# Fitting a nanobody to a helical surface

A helix spends most of its backbone hydrogen bonds on itself, so a binder must largely work with the side chains it presents and the polar groups left free near its ends. How do you cover the greasy parts of such a surface without stranding the polar ones? Our target, an antibiotic biosynthesis monooxygenase from Micrococcales, poses this problem to a 126-residue nanobody.

Target sequence: MTTNKCRVIAIFTPKPELFSEVKDLLTVITPEVYKEPGCELYQLHESVDGQLVFVETWTTREDWVFHGTQDPVARIQAGIAGKLETDVVVMEMYETDAL

Starting nanobody: QVQLQESGGGLVQAGGSLRLSCAASGGISSIASMAWFRQAPGKAREFAAGIVLLLGITDYEDSVKGRFTISRDNAKNTMYLQMNSLKPEDTAVYYCAAVALGKFRPLREIKDDDYWGKGTQVTVSS

Here is the predicted structure of the unmutated complex.
Amino acid sequence: MTTNKCRVIAIFTPKPELFSEVKDLLTVITPEVYKEPGCELYQLHESVDGQLVFVETWTTREDWVFHGTQDPVARIQAGIAGKLETDVVVMEMYETDAL
Amino acid sequence: QVQLQESGGGLVQAGGSLRLSCAASGGISSIASMAWFRQAPGKAREFAAGIVLLLGITDYEDSVKGRFTISRDNAKNTMYLQMNSLKPEDTAVYYCAAVALGKFRPLREIKDDDYWGKGTQVTVSS
């Protein structure tokens, strides 16, 4: 039985005029997340269509749940209020048996 | 100041379903996370299900996993608990709880000084 790590895609779509502000916030927060237990990958990407995307790997789902209640996420929630076109899109994913 | 009001409790036969609601006055935007706790007679209050509102991250106690589904409707400032395949051991007072934005708690460890509703009774008959 293999341990199947918790993989996450989190997509932020800032209002265009606020894109740089949201990007700066998410960038500043990233190092704090790497200090959290089970954080194996937490990497911000910028799409060509004006979205900011975290690609994440957590050792366990419980580590990801814990992350969701910690200071970095609360700072994101406070800092993005009113600045996004849509709600954050979050996909929780697990590797399939296909190699 | 956030106030929480539960509804949807009642009497149901084993195998049945109920949907609990928790309406938050004072705006869901001031809340980081919400959860349902339950307390059976003579027992300690126990975590059942919780949700991190920004990310939609959910957590469930093992005994309810696969039967209960927590969800939110941010437009209505309301959290829901869909309870399916109910068993007599699910009989309890169910409390809605919430943690304010900027105050950080693990979902299972919401404290007395956070926000709590007055509870709604769920009774599952054999």

All structures and outcomes here are computed, and none has been checked by experiment. Numbering runs sequentially along each chain, without an antibody numbering scheme. Each step makes one edit to the parent sequence, meaning the best design so far.

## CDR2 and CDR3 at the helices

Would V52S, in the binder's CDR2, disrupt binding to the target?

Prediction: No, it greatly enhances binding, and the edit enters the parent sequence. Val52 rests against target Gly68, which the smaller serine only grazes. Binder Leu54 trades target Ile80 for Val73, and binder Arg105 gains a backbone hydrogen bond to target Thr69. Glycine leaves its helix backbone exposed, so a small residue opposite may let the loops settle closer.

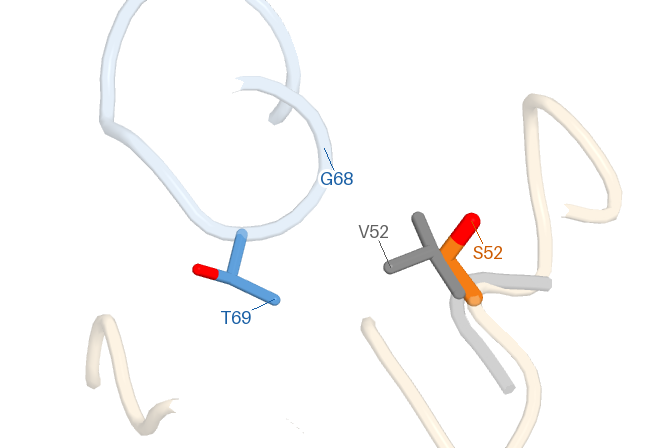
V52S near target Gly68 and Thr69, with the old side chain gray, the new one orange and target residues blue. Throughout, dashed lines are the polar contacts of just the one model drawn; the text counts only contacts that most of the models share.

Could you tell me whether L53F, next door, is likely to hurt the interaction?

Prediction: Yes, it likely hurts badly, so Leu53 stays. Both side chains merely brush target Gln77, but binder Leu54 loses its contact with target Val88. The ring adds no packing and may displace its neighbour.

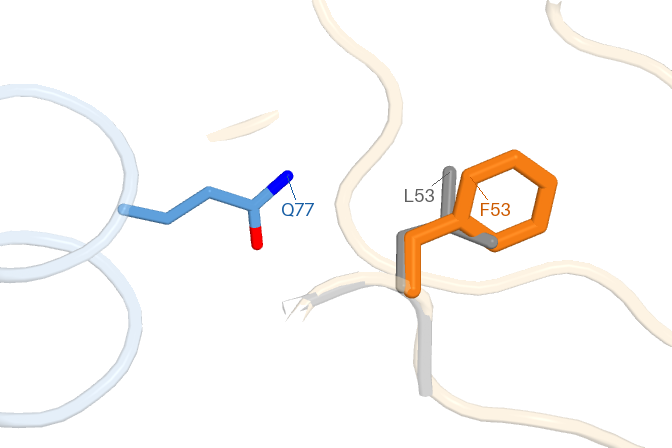
L53F beside target Gln77.

What is your call on R105P in CDR3: keep, cut, or indifferent?

Prediction: Cut; binding worsens sharply. The backbone hydrogen bond from Arg105 to target Thr69 disappears, and binder Phe104 leaves target Asp71. Proline lacks an amide hydrogen and restricts the backbone, and either property could upset this loop.

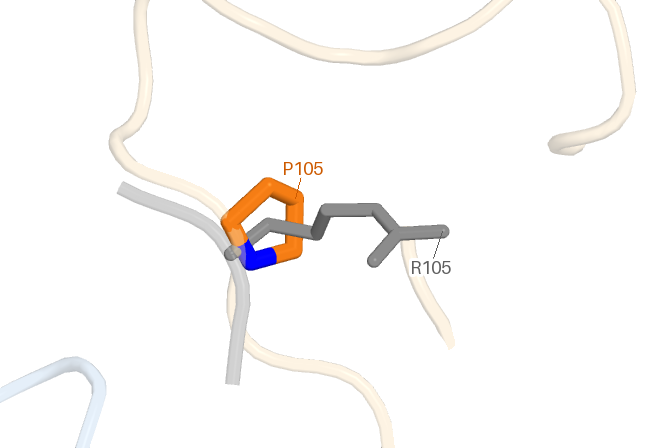
R105P, with no target residue close enough to be drawn.

## CDR1 and the hydrophobic contacts

Does A32Q, in CDR1, affect how the nanobody binds?

Prediction: It seems to: binding improves, and Gln32 joins the parent sequence. Alanine hardly reaches target Gln77, whereas glutamine lies against target Thr69 and hydrogen-bonds to its backbone. Binder Ser52 and Pro106 also settle onto target Gly68 and Phe66, respectively. A long side chain with an amide tip appears well suited to reaching backbone at the helix end.

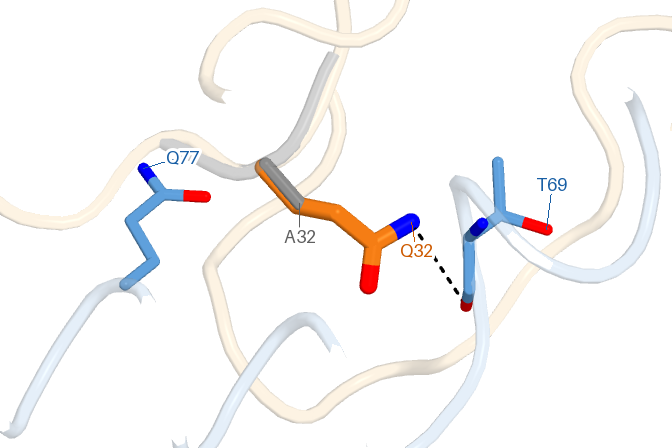
A32Q with target Thr69 and Gln77.

Would I57Y, in CDR2, disrupt binding?

Prediction: Yes, severely, and the edit is dropped. Ile57 sits on target Trp64 and Val65, a hydrophobic patch. With tyrosine, the complex has no reliable modelled arrangement, so we cannot read new contacts. The ring may simply not fit.

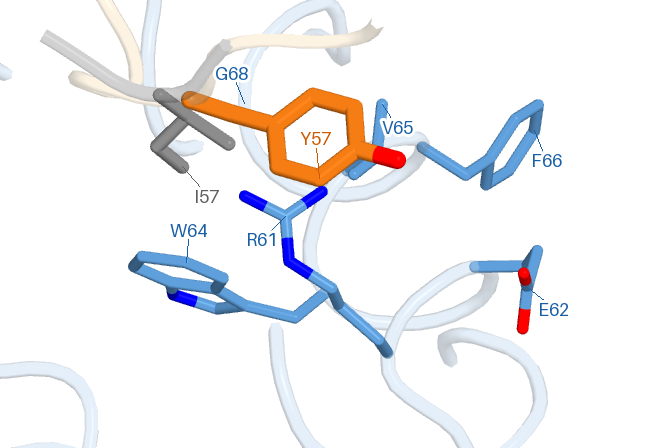
I57Y laid onto the earlier design's pose, among target Arg61, Trp64, Val65 and Gly68.

Is L101W, in CDR3, likely to hurt the interaction?

Prediction: Yes, considerably, so Leu101 remains. Leucine covers target Ala74, Gln77 and Ala78. Tryptophan gives up Ala78 and spreads onto target Thr69 and Val73, while binder Gln32 loses its hydrogen bond and Ser52 and Asp59 lose their packing. Binder Asn74 gains contact with target Asp87, but binder Asp73 also approaches that like charge. The ring seems to win its contacts at its neighbours' expense.

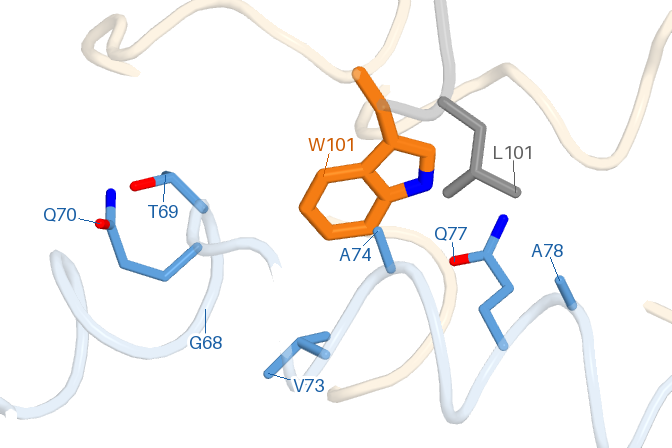
L101W with target Thr69, Val73, Ala74, Gln77 and Ala78.

Keep, cut, or indifferent: what do you say to L55I in CDR2?

Prediction: Cut; binding falls steeply. Leu55 bridges target Val73 on a helix and Val90 on a strand, while isoleucine holds only Val90. Binder Pro106 also leaves target Phe66, though binder Leu107 gains target Val65. The isomers are similarly greasy, so the position of the branch probably matters.

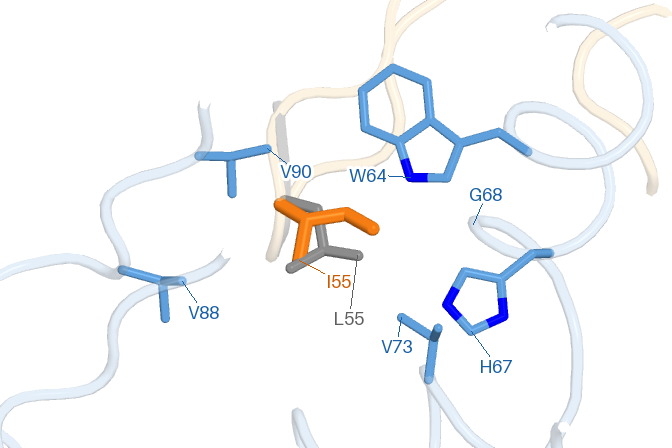
L55I with target Val73, Val88 and Val90.

## Around the target's Gln70 loop

Tell me whether F104G, in CDR3, affects binding.

Prediction: It seems to: binding improves, and Gly104 is carried forward. The ring's packing against target Gln70, Asp71 and Ala74 goes, but the backbone hydrogen bond to Gln70 survives. Binder Gln32 now bonds to the backbone of target Gly68 and Gln70 as well as Thr69, and touches Ala74. Binder Leu55 and Leu101 each shed a contact, and Arg105 loses its hydrogen bond. Removing the ring plausibly lets the glutamine seat more fully, outweighing those losses.

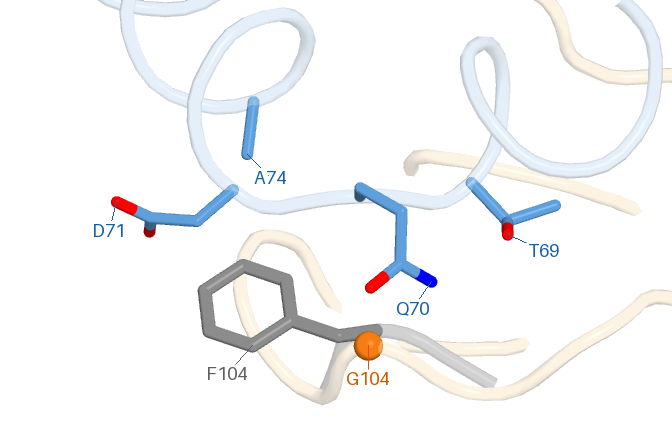
F104G with target Thr69, Gln70, Asp71 and Ala74.

Would Q32L disrupt binding?

Prediction: Yes, binding weakens, and Gln32 stays. Leucine preserves the packing on target Thr69 and Ala74, but its side chain cannot hydrogen-bond to the target backbone. Contacts regained by binder Leu55, Arg105 and Leu107 do not compensate. Since both alanine and leucine trail glutamine, the amide looks like the useful part.

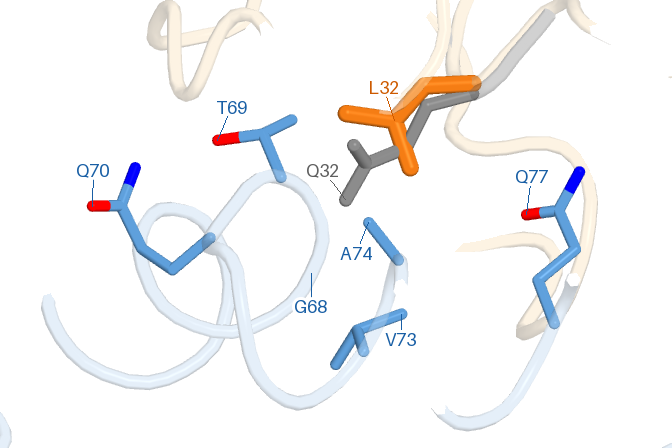
Q32L with target Gly68, Thr69, Gln70 and Ala74.

Could you say whether L101K is likely to hurt the interaction?

Prediction: Yes, it likely does, and it is set aside. Lysine lies against target Ala74 and Gln77 just as leucine does, and binder Leu107 even gains target Val65. The contacts do not explain the decline, though partly burying a charge could be costly.

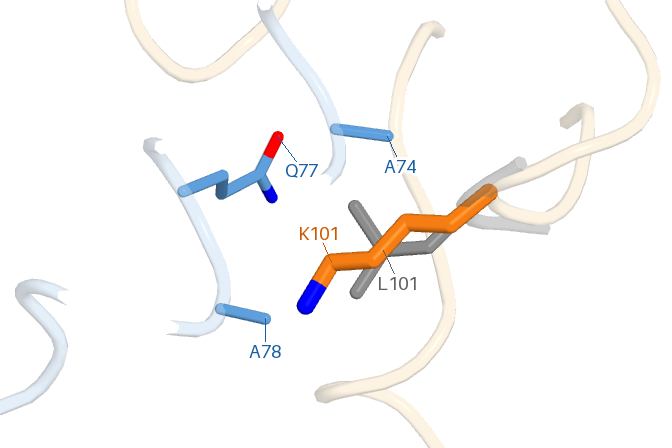
L101K with target Ala74, Gln77 and Ala78.

## The Gln77 helix and its neighbours

Give me a call on L54D in CDR2: keep, cut, or indifferent?

Prediction: Cut; binding is far worse. Leu54 nestles among target Val73, Ile76, Gln77 and Val88, and the aspartate variant finds no dependable placement. A carboxylate would presumably have to shed water in these mostly hydrocarbon surroundings, with little in return.

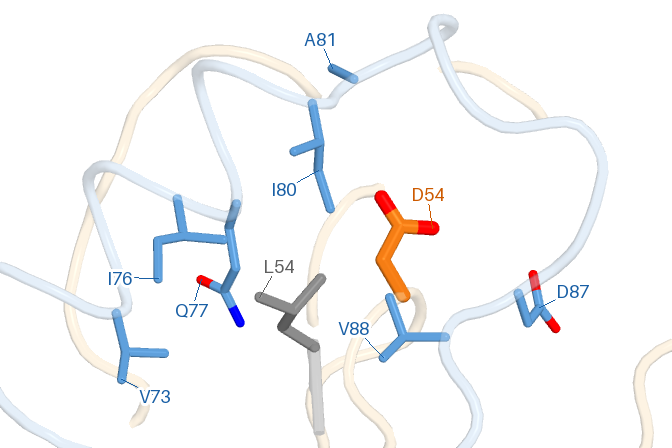
L54D among target Val73, Ile76, Gln77, Asp87 and Val88.

Does L101F change how the nanobody binds?

Prediction: It seems to: binding weakens greatly, so the parent sequence stands. Like tryptophan, phenylalanine extends beyond target Ala74 and Gln77 onto Thr69 and Val73. The binder shifts, its Gln32 loses all its hydrogen bonds to the target backbone, and its Asp73 again nears target Asp87. New backbone bonds from binder Ser29 and Leu54 to target Gln77 do not make up the difference. Both rings appear to intrude on the glutamine's space.

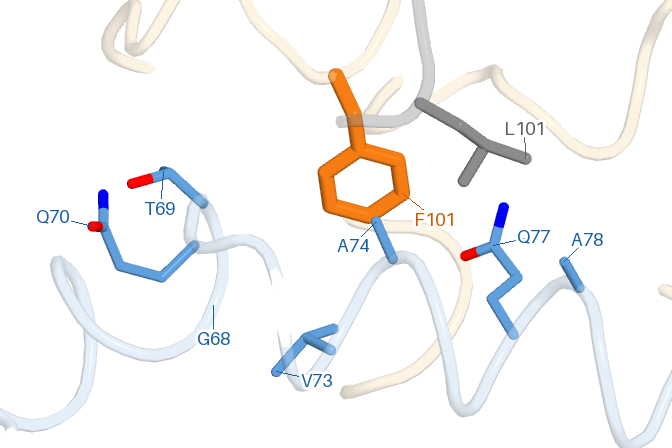
L101F with target Thr69, Val73, Ala74 and Gln77.

Would L107V, in CDR3, disrupt binding?

Prediction: Yes, binding suffers, and Leu107 is retained. Leucine leans on target Thr69, while the shorter valine makes no lasting contact. Binder Ile28 and Leu54 gain contacts with target Gln77 and Ile80, respectively, but binder Gln32 loses its hydrogen bonds. Leucine's reach may help hold the binder where those bonds can form.

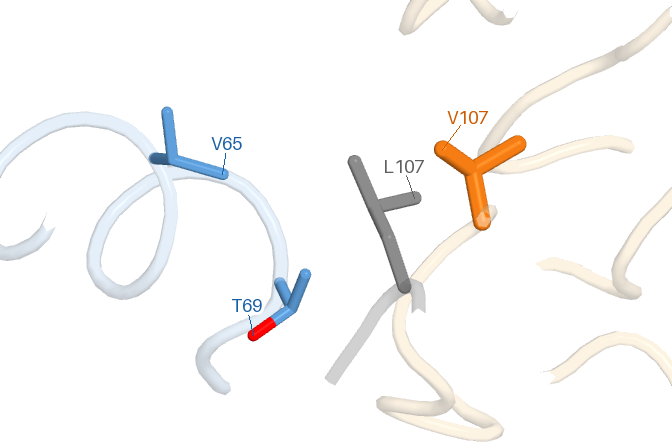
L107V with target Val65 and Thr69.

## CDR2 and CDR3 across the site

Is S52Y likely to hurt the interaction?

Prediction: Yes, a great deal, so serine stays. Ser52 fits against target Gly68, whereas tyrosine lies on target Val65 and Thr69. Binder Gln32 loses its bonds to target Gly68 and Thr69, and binder Asp73 approaches target Asp87. With serine ahead of both valine and tyrosine, space here is probably tight.

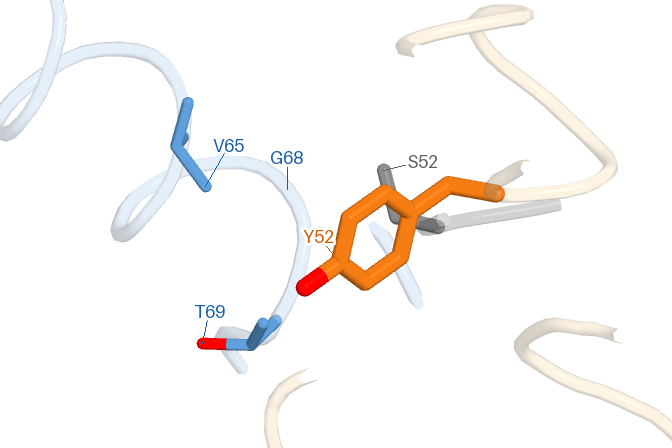
S52Y with target Val65, Gly68 and Thr69.

Should we keep L54I, cut it, or be indifferent?

Prediction: Cut it; binding drops markedly. Isoleucine retains target Gln77 but loses leucine's hydrophobic partners, Val73, Ile76 and Val88. Binder Ser52 and Pro106 also lose their packing, although Leu55 and Arg105 regain contacts. Taken with aspartate, this suggests that the position needs leucine's shape as well as its hydrophobicity.

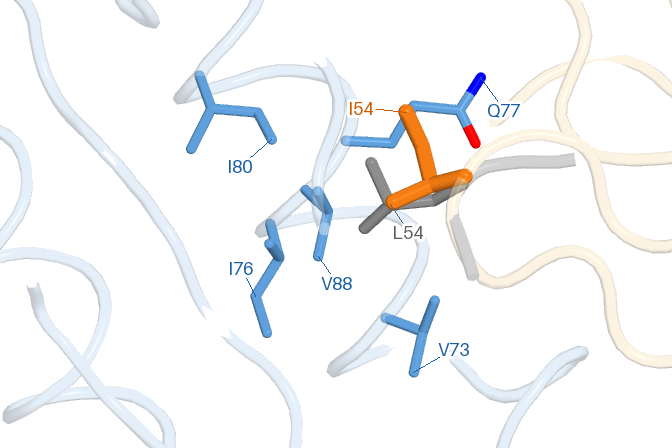
L54I with target Val73, Ile76, Gln77 and Val88.

Tell me whether G102A, in CDR3, affects binding.

Prediction: It seems to: binding is much weaker, and Gly102 remains. Glycine skims target Asp71 and Ala74, while alanine has no consistent partner. Binder Gln32 loses its bond to target Gln70 and its packing on Ala74, and binder Ser52 leaves target Gly68. The loop may need a backbone conformation that glycine adopts more easily.

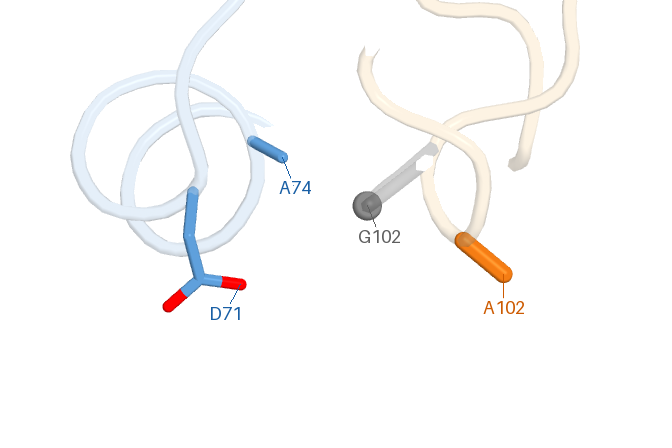
G102A with target Asp71 and Ala74.

Would I57L disrupt binding?

Prediction: Yes, substantially, so Ile57 stays. Leucine still meets target Trp64 and Val65, but binder Ser52, Leu55 and Asp59 lose their contacts with target Gly68, Val90 and Val65, respectively. Since tyrosine also fares poorly, isoleucine's compact branching may help position the rest of CDR2.

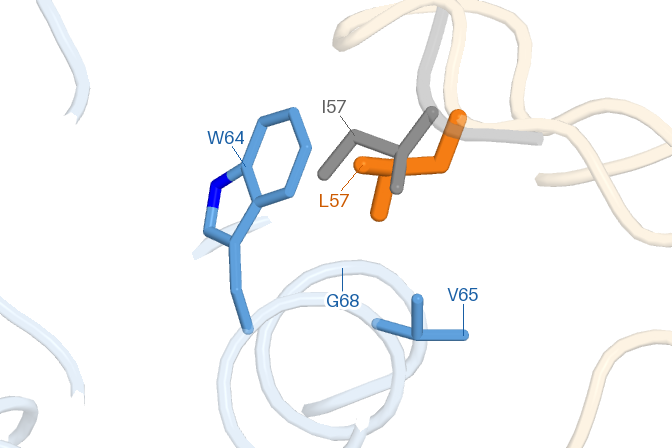
I57L with target Trp64, Val65 and Gly68.

## What this target asks of a binder

The best design carries V52S, A32Q and F104G. It is predicted to bind far better than the starting nanobody, and its interface is modelled with confidence.

Final sequence: QVQLQESGGGLVQAGGSLRLSCAASGGISSIQSMAWFRQAPGKAREFAAGISLLLGITDYEDSVKGRFTISRDNAKNTMYLQMNSLKPEDTAVYYCAAVALGKGRPLREIKDDDYWGKGTQVTVSS

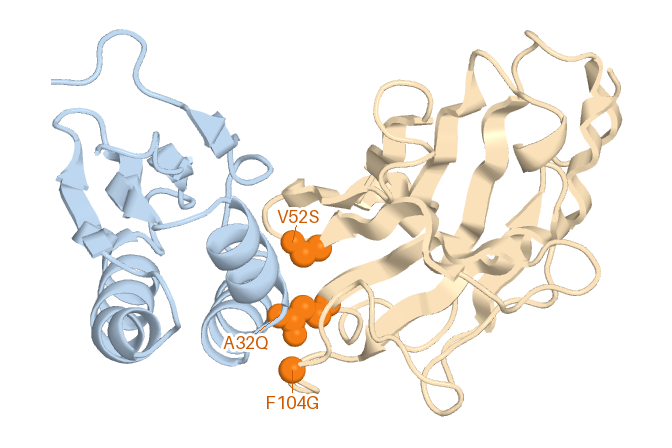
The final complex, with the target pale blue, the binder pale orange and the side chains that differ from the start as orange spheres.

The predictions favor a polar anchor with room around it. Binder Gln32 offers its amide to the backbone of target Gly68, Thr69 and Gln70, and small residues suit the nearby binder positions: serine at 52 and glycine at 102 and 104. Backbone hydrogen bonds from binder Ile31, Thr58 and Gly104 reach target Gln77, Arg61 and Gln70, respectively.

Around that anchor, they favor aliphatic side chains of particular shapes. Binder Leu54 covers target Val73, Ile76, Gln77 and Val88; Leu55 covers Val88 and Val90; and Ile57 covers Trp64 and Val65. In CDR3, Leu101 rests on target Ala74 and Gln77, and Leu107 on Thr69.

They disfavor aromatic rings at binder positions 52, 53, 57, 101 and 104, aspartate at 54, lysine at 101, proline at 105 and the shorter valine at 107. Even exchanging leucine and isoleucine at 54, 55 or 57 is predicted to be costly, so a similar side chain is no guarantee of a similar fit.